# Mutating a minibinder against a Lates calcarifer C-type lectin

The surface covered by this binder combines hydrophobic side chains, on the target's strands and a neighbouring helix, with charged and polar groups. The target is a C-type lectin domain-containing protein from Lates calcarifer, possibly just one domain of it.

Target sequence: QDKSLSVNLTKTSFCPADWIRFNISCYLISTSKKSWDDSKQFCENEKAHLVIVSGTEEQRFLSSLGHNIWIGLNDKEKENVWKWVDGTEVTTTYWKNNQPDNGGSKGSTGEDCVHITDMSDLNNWNDLRCNDKLYFICEKILK

Starting binder, 89 residues: MSEEEKFKELGKIIIKLAKKNAKKLIKELKKEFPDSEFEVNPFAIFFQIIAKIIDKLKNSDDEDDKALAGFLNKEVPKMIKELRELAKQ

This is the structural model for those sequences.
């Protein structure tokens, strides 16, 4: 016999009801695929940001939630200068082997946006065309 | 039975499986991160599981799968909106 979902809609004082708390942040897993830019805008409309990976534990957590998700990293402003959506440059990275490949030879345009791929390895970042539609994760820091 | 009735019955089965899978994933996440501050209810995962199922149905060659995807695609956003409105109270 099917049982109704048990829903706790009362406040937890930390995260909205359909968001996941992990340590100091709340995370929303998208239910639709969007381009990187539309994903960024969606998260901003939720008073959040496309997820910023700040350490190994967070990378493990994000990798366990889903497959092929956009994260808040791009090199759209300057090729090969990877920045988070908050403007800071990346420090620790989790690129998969032979990434980033940015679409090839000198002067070519390519893959400027980063997603977590469906791999068992913790090193699972890949650059992809920003117009590809993927699921994504929004993050906001608990107040 | 009508197409709508067929879709409602298949939808009930999909929802039941998504609830079960959401609870299973939450249990596995809590086991993997036992020392972390971790709070989640099944809704945080459930709708994403449904979205992935809809995506697979949309990409099927079967016209009945595509029609079911269309039906579910209308129902899931309504459920999310209603839950978010209840959470504001």
């Amino acid at each position: 016999q099917d049982k109704s979902l048990s829903v706790n809609l009362t406040k937890t004082s930390f995260c909205p009801a359909d968001w996941i708390r992990f340590n100091i942040s709340c995370y929303l897993i998208s239910t639709s695929k969007k381009s990187w830019d539309d994903s960024k805008q969606f998260c901003e409309n939720e008073k959040a940001h496309l997820v910023i990976v700040s350490g190994t534990e967070e990378q493990r957590f994000l990798s366990s939630l889903g497959h092929n998700i956009w994260i808040g990293l791009n090199d759209k402003e300057k090729e090969n200068v990877w920045k988070w959506v908050d403007g800071t440059e990346v420090t620790t990275t989790y690129w998969k082997n032979n990434q980033p490949d940015n679409g090839g030879s000198k002067g070519s345009t390519g893959e400027d946006c980063v997603h977590i791929t469906d791999m068992s390895d913790l090193n699972n970042w890949n650059d992809l065309r920003c117009n590809d539609k993927l699921y994504f994760i929004c993050e906001k820091i608990l107040k | 039975m009508s197409e709508e009735e067929k879709f409602k019955e298949l939808g009930k089965i999909i929802i039941k499986l998504a609830k079960k899978n959401a609870k299973k994933l939450i249990k596995e996440l809590k086991k993997e991160f036992p020392d972390s501050e971790f709070e989640v209810n099944p809704f945080a995962i459930f709708f994403q599981i449904i979205a992935k199922i809809i995506d697979k149905l949309k990409n099927s060659d079967d016209e009945d799968d595509k029609a079911l995807a269309g039906f579910l695609n209308k129902e899931v956003p309504k459920m999310i909106k209603e839950l978010r409105e209840l959470a504001k109270q």

At the start, the loop after the binder's first helix lay against target I20, R21, F22 and F61, while its second helix reached target I29, T31 and Y135. All structures and outcomes here were computed, and none was measured. Each design was made from, and compared with, the best one so far, called the parent. Mutated positions always belong to the binder.

## Design 1: E to S at 37, Q to F at 48

E at position 37, which formed a salt bridge with target R21, became S, and Q at position 48, resting on target I29, became F. The design ranked worse and was dropped. S37 kept a backbone hydrogen bond to target N23, and F48 added target L65. The lost R21 contact or the bulky ring could have been responsible.

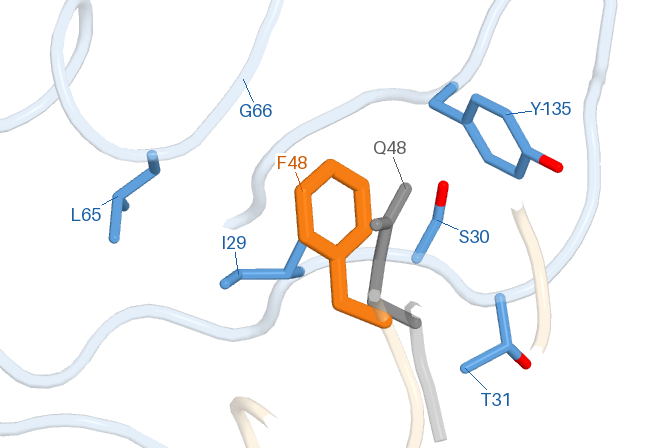
Q to F at position 48 near target I29, L65 and Y135, with the old side chain gray, the new orange and target residues blue. Throughout, dashed lines are the polar contacts of just the one model drawn; the text counts only contacts that most of the models share.

## Design 2: F to L at 38, Q to H at 48

F to L at position 38 replaced a loop ring lying against target I20, F22 and F61, while Q to H at position 48 altered the contact with target I29. Predicted binding was stronger, and this became the parent. L38 only grazed the target, but H48 added target Y135 and a hydrogen bond to the target's S30 backbone. Histidine's polar ring plausibly suited this spot, though neither mutation was tested alone.

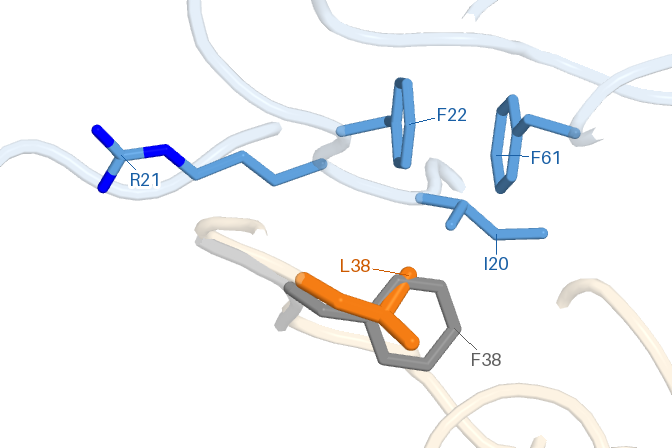
F to L at position 38 beside target I20, R21, F22 and F61.

## Design 3: L to V at 38

The lightly touching L at position 38 was shortened to V. Predicted affinity was lower, so leucine stayed. Valine settled against target F22, but its branching near the backbone may have suited the loop poorly.

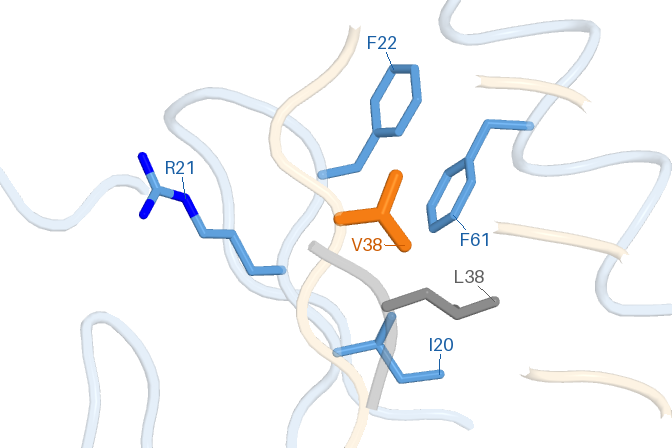
L to V at position 38 beside target I20, R21, F22 and F61.

## Design 4: F to H at 33, E to Q at 39

In the loop, F at position 33, touching target F22, R60 and F61, became H. E at position 39, salt-bridged to target R21, became Q. The pair was inferior by the score and was discarded. H33 gained a hydrogen bond to target E57, while Q39 kept its backbone pairing but lost the bridge. That loss, or polarity beside two aromatic rings, probably hurt.

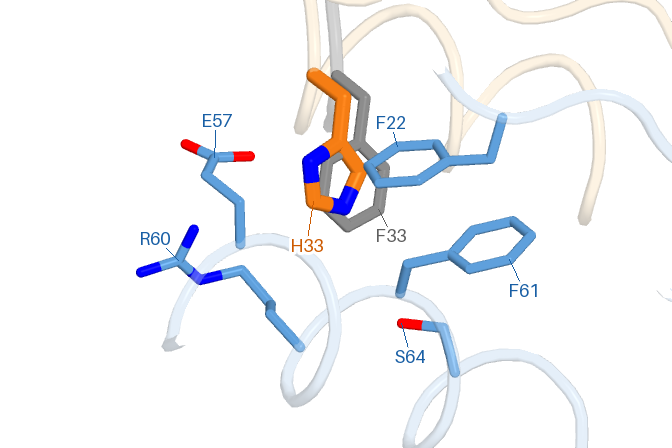
F to H at position 33 among target F22, E57, R60 and F61.

## Design 5: L to Y at 38, N to F at 41

L to Y at position 38, beside target F22, accompanied N to F at position 41, where asparagine hydrogen-bonded to the target's A17 backbone. The design ranked far worse and was rejected. No reliable binding pose emerged, so crowding by the two rings is only a guess.

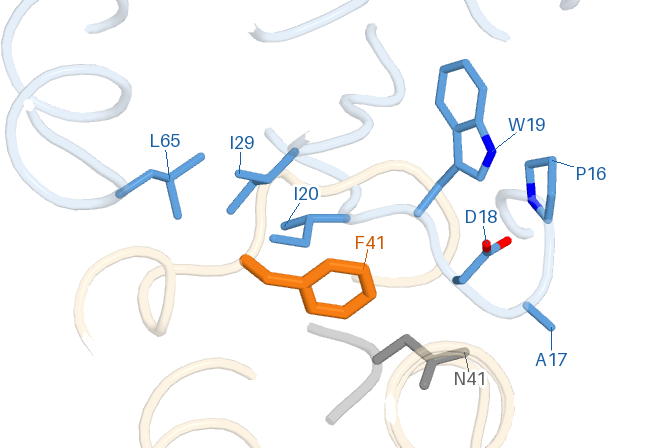
N to F at position 41, overlaid on the parent's pose near target A17, D18, W19 and I20.

## Design 6: L to M at 25

In the first helix, L at position 25, which brushed target S64 and L65, became M. Predicted affinity was essentially unchanged, and the parent stayed. M25 leaned on target L65 as binder L29 lost that contact, suggesting an even trade.

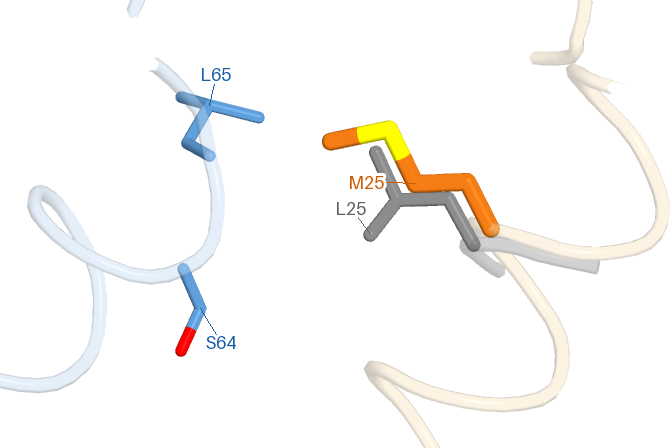
L to M at position 25 near target S64 and L65.

## Design 7: E to K at 37, F to E at 43

E to K at position 37 reversed a charge paired with target R21, and F to E at position 43 replaced a second-helix residue without lasting target contact. This design ranked better, and both mutations were carried forward. K37 kept the backbone bonds to target N23 without the salt bridge, and E43 found no steady partner. The contacts did not explain the gain.

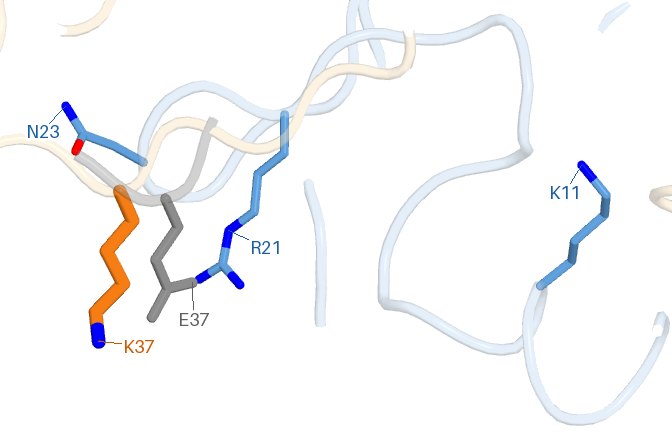
E to K at position 37 near target K11, R21 and N23.

## Design 8: M to Q at 79

M at position 79, in the third helix and without steady target contact, became Q. Predicted binding weakened, so methionine remained. Glutamine made no steady contact either; perhaps it disturbed the binder's own packing.

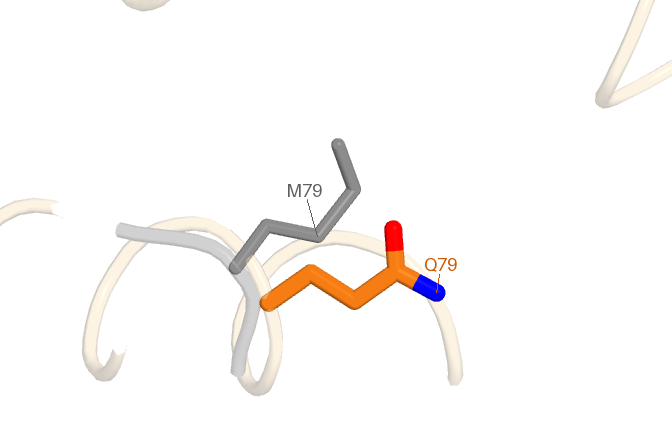
M to Q at position 79, with the parent overlaid on the new pose and no target residue nearby.

## Design 9: K to L at 52, M to Q at 79

K at position 52, lying against target Y135, became L, together with M to Q at position 79, off the interface. The combination ranked worse and was set aside. L52 still touched Y135, while binder I80 lost target T31. Q79 may account for the decline, leaving leucine's effect unclear.

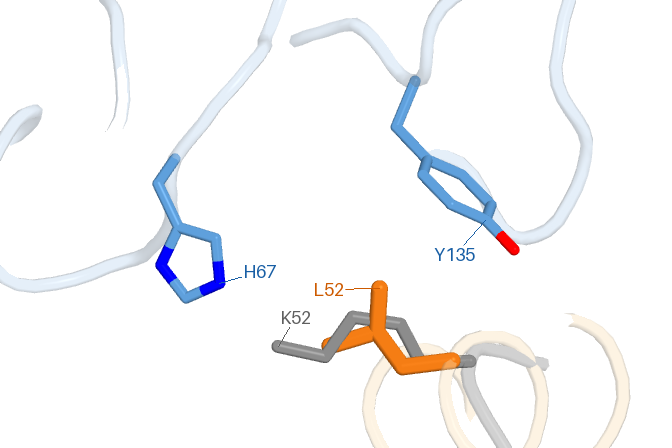
K to L at position 52 near target H67 and Y135.

## Design 10: F to M at 46, M to Q at 79

F to M at position 46, in the second helix, joined M to Q at position 79. Neither old residue steadily touched the target. The design ranked about level with the parent, which was retained. Neither new residue made steady contact, although loop contacts shifted. M46 may have offset the cost of Q79.

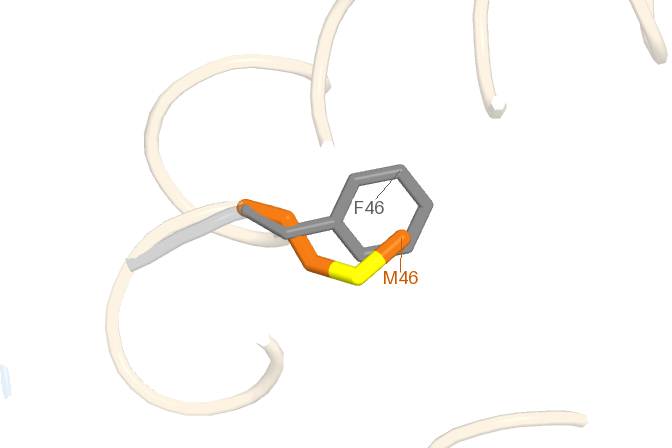
F to M at position 46, with no target residue close enough to show.

## Design 11: F to Y at 33

F to Y at position 33 added a hydroxyl to the ring touching target F22, R60 and F61. Predicted affinity was lower, and phenylalanine stayed. Y33 lost target R60, as did the salt bridge from binder E32. Together with the histidine variant, this suggested a preference for a nonpolar ring.

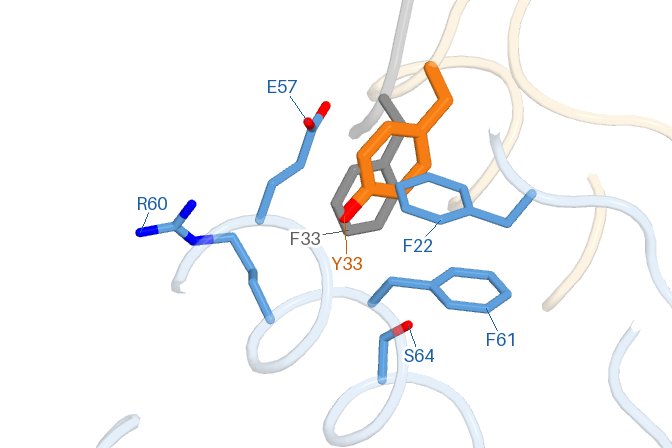
F to Y at position 33 among target F22, E57, R60 and F61.

## Design 12: H to Q at 48, R to K at 84

H at position 48, contacting target I29, S30 and Y135, reverted to Q. R at position 84, in the third helix and salt-bridged to target D18 and E46, became K. The result was inferior by the score and was not kept. Q48 held only I29, and K84 scarcely reached D18. Either loss could have mattered.

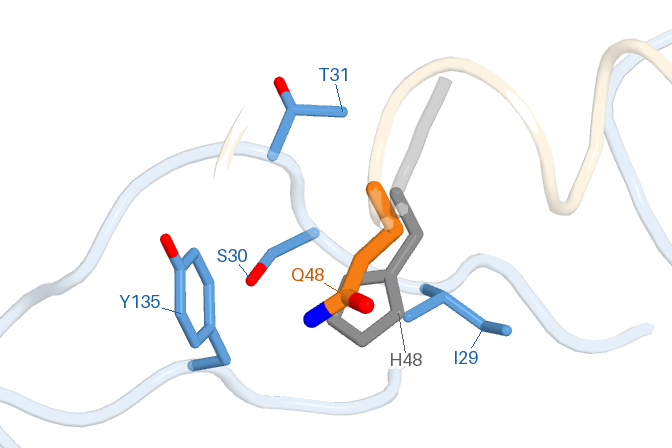
H to Q at position 48 near target I29, S30, T31 and Y135.

## Design 13: F to M at 46

F at position 46, lacking steady target contact, became M on its own. Predicted affinity was higher, making this the parent. M46 merely grazed target S4, but binder E43 now hydrogen-bonded to the target's S6 backbone, and binder L83 met target L9. Flexible methionine may have helped accommodate the target's N-terminal segment, or improved internal packing.

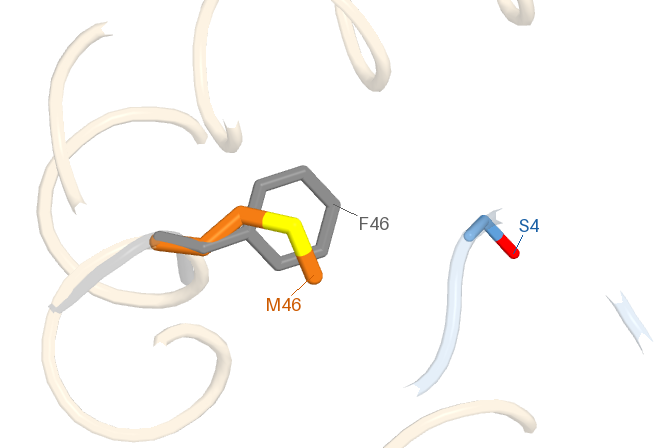
F to M at position 46 near target S4.

## Design 14: D to W at 55

D at position 55, in the second helix and hydrogen-bonded to target Y135, became W. Predicted binding was far weaker, so aspartate stayed. W55 lay against target K33 instead, and hydrogen bonds to target S4 and S6 disappeared elsewhere. A large ring probably fitted this polar site badly.

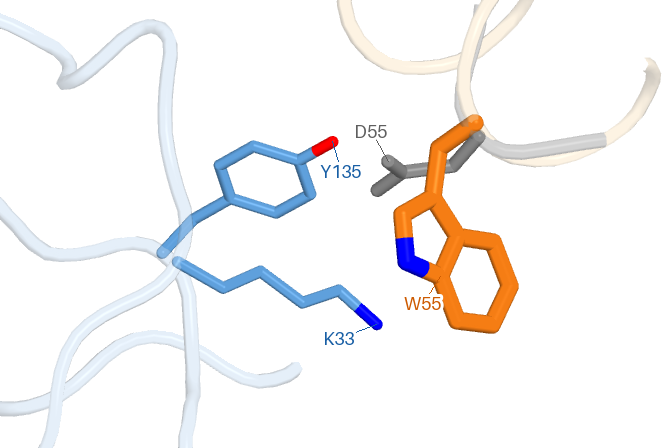
D to W at position 55 near target K33 and Y135.

## Design 15: L to R at 38

L at position 38, skimming target I20, R21, F22 and F61, became R. This ranked far worse and was abandoned. The binder could not be placed with confidence. A long, positive side chain was likely unwelcome among hydrophobic residues and near target R21.

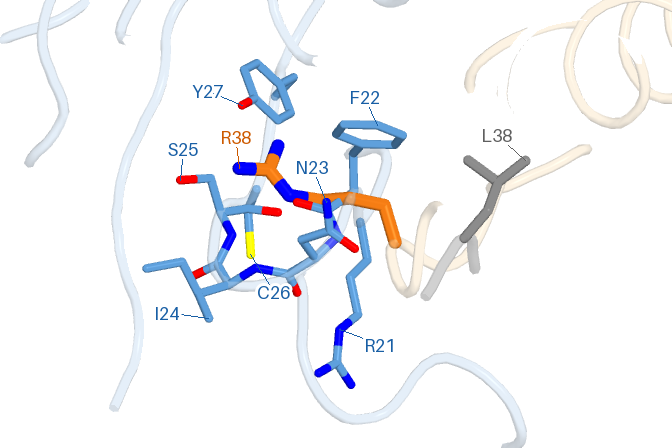
L to R at position 38, overlaid on the parent's pose near target R21, F22 and N23.

## Design 16: N to S at 41

N at position 41, touching target L9 and bonded to the target's A17 backbone, became S. Predicted binding hardly changed, and the parent stood. Serine preserved the A17 bond, which perhaps sufficed. Bonds to the target's S4 and S6 backbone vanished with little cost, so they probably did not by themselves explain designs 13 and 14.

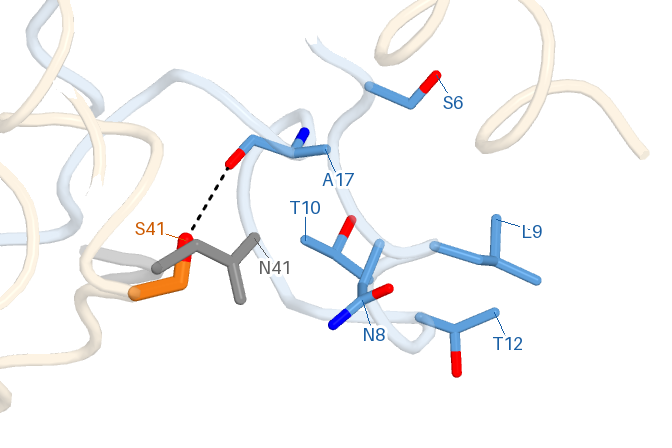
N to S at position 41 near target S6, L9 and A17.

## The resulting binder

Design 13 was the best overall, ranking far better than the start, with a confidently predicted interface. It carried E to K at position 37, F to L at 38, F to E at 43, F to M at 46 and Q to H at 48.

Final sequence: MSEEEKFKELGKIIIKLAKKNAKKLIKELKKEFPDSKLEVNPEAIMFHIIAKIIDKLKNSDDEDDKALAGFLNKEVPKMIKELRELAKQ

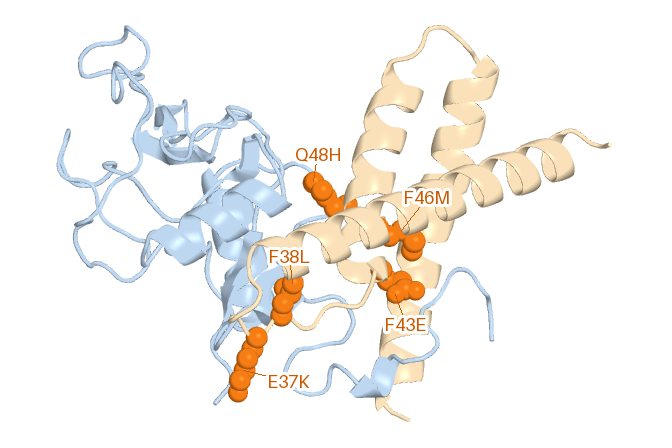
The final complex, with the target pale blue, the binder pale orange and mutated side chains as orange spheres.

## What this target wants

In the binder's loop, the predictions favored a nonpolar ring at 33 against target F22, R60 and F61, a medium-sized hydrophobic residue at 38, and a small polar one at 41. Positions 37 and 39 paired with the backbone of target N23 and R21; the salt bridge from 37 appeared dispensable, while that from E39 may matter.

Along the helices, the favored design placed histidine at 48 against target I29, S30 and Y135, aspartate at 55 beside target Y135, and arginine at 84 against target D18. Methionine was preferred at 46 and 79 despite little direct contact.

The predictions most clearly disfavored arginine at 38, tryptophan at 55, and tyrosine at 38 combined with phenylalanine at 41. They also went against valine at 38, tyrosine at 33 and glutamine at 79.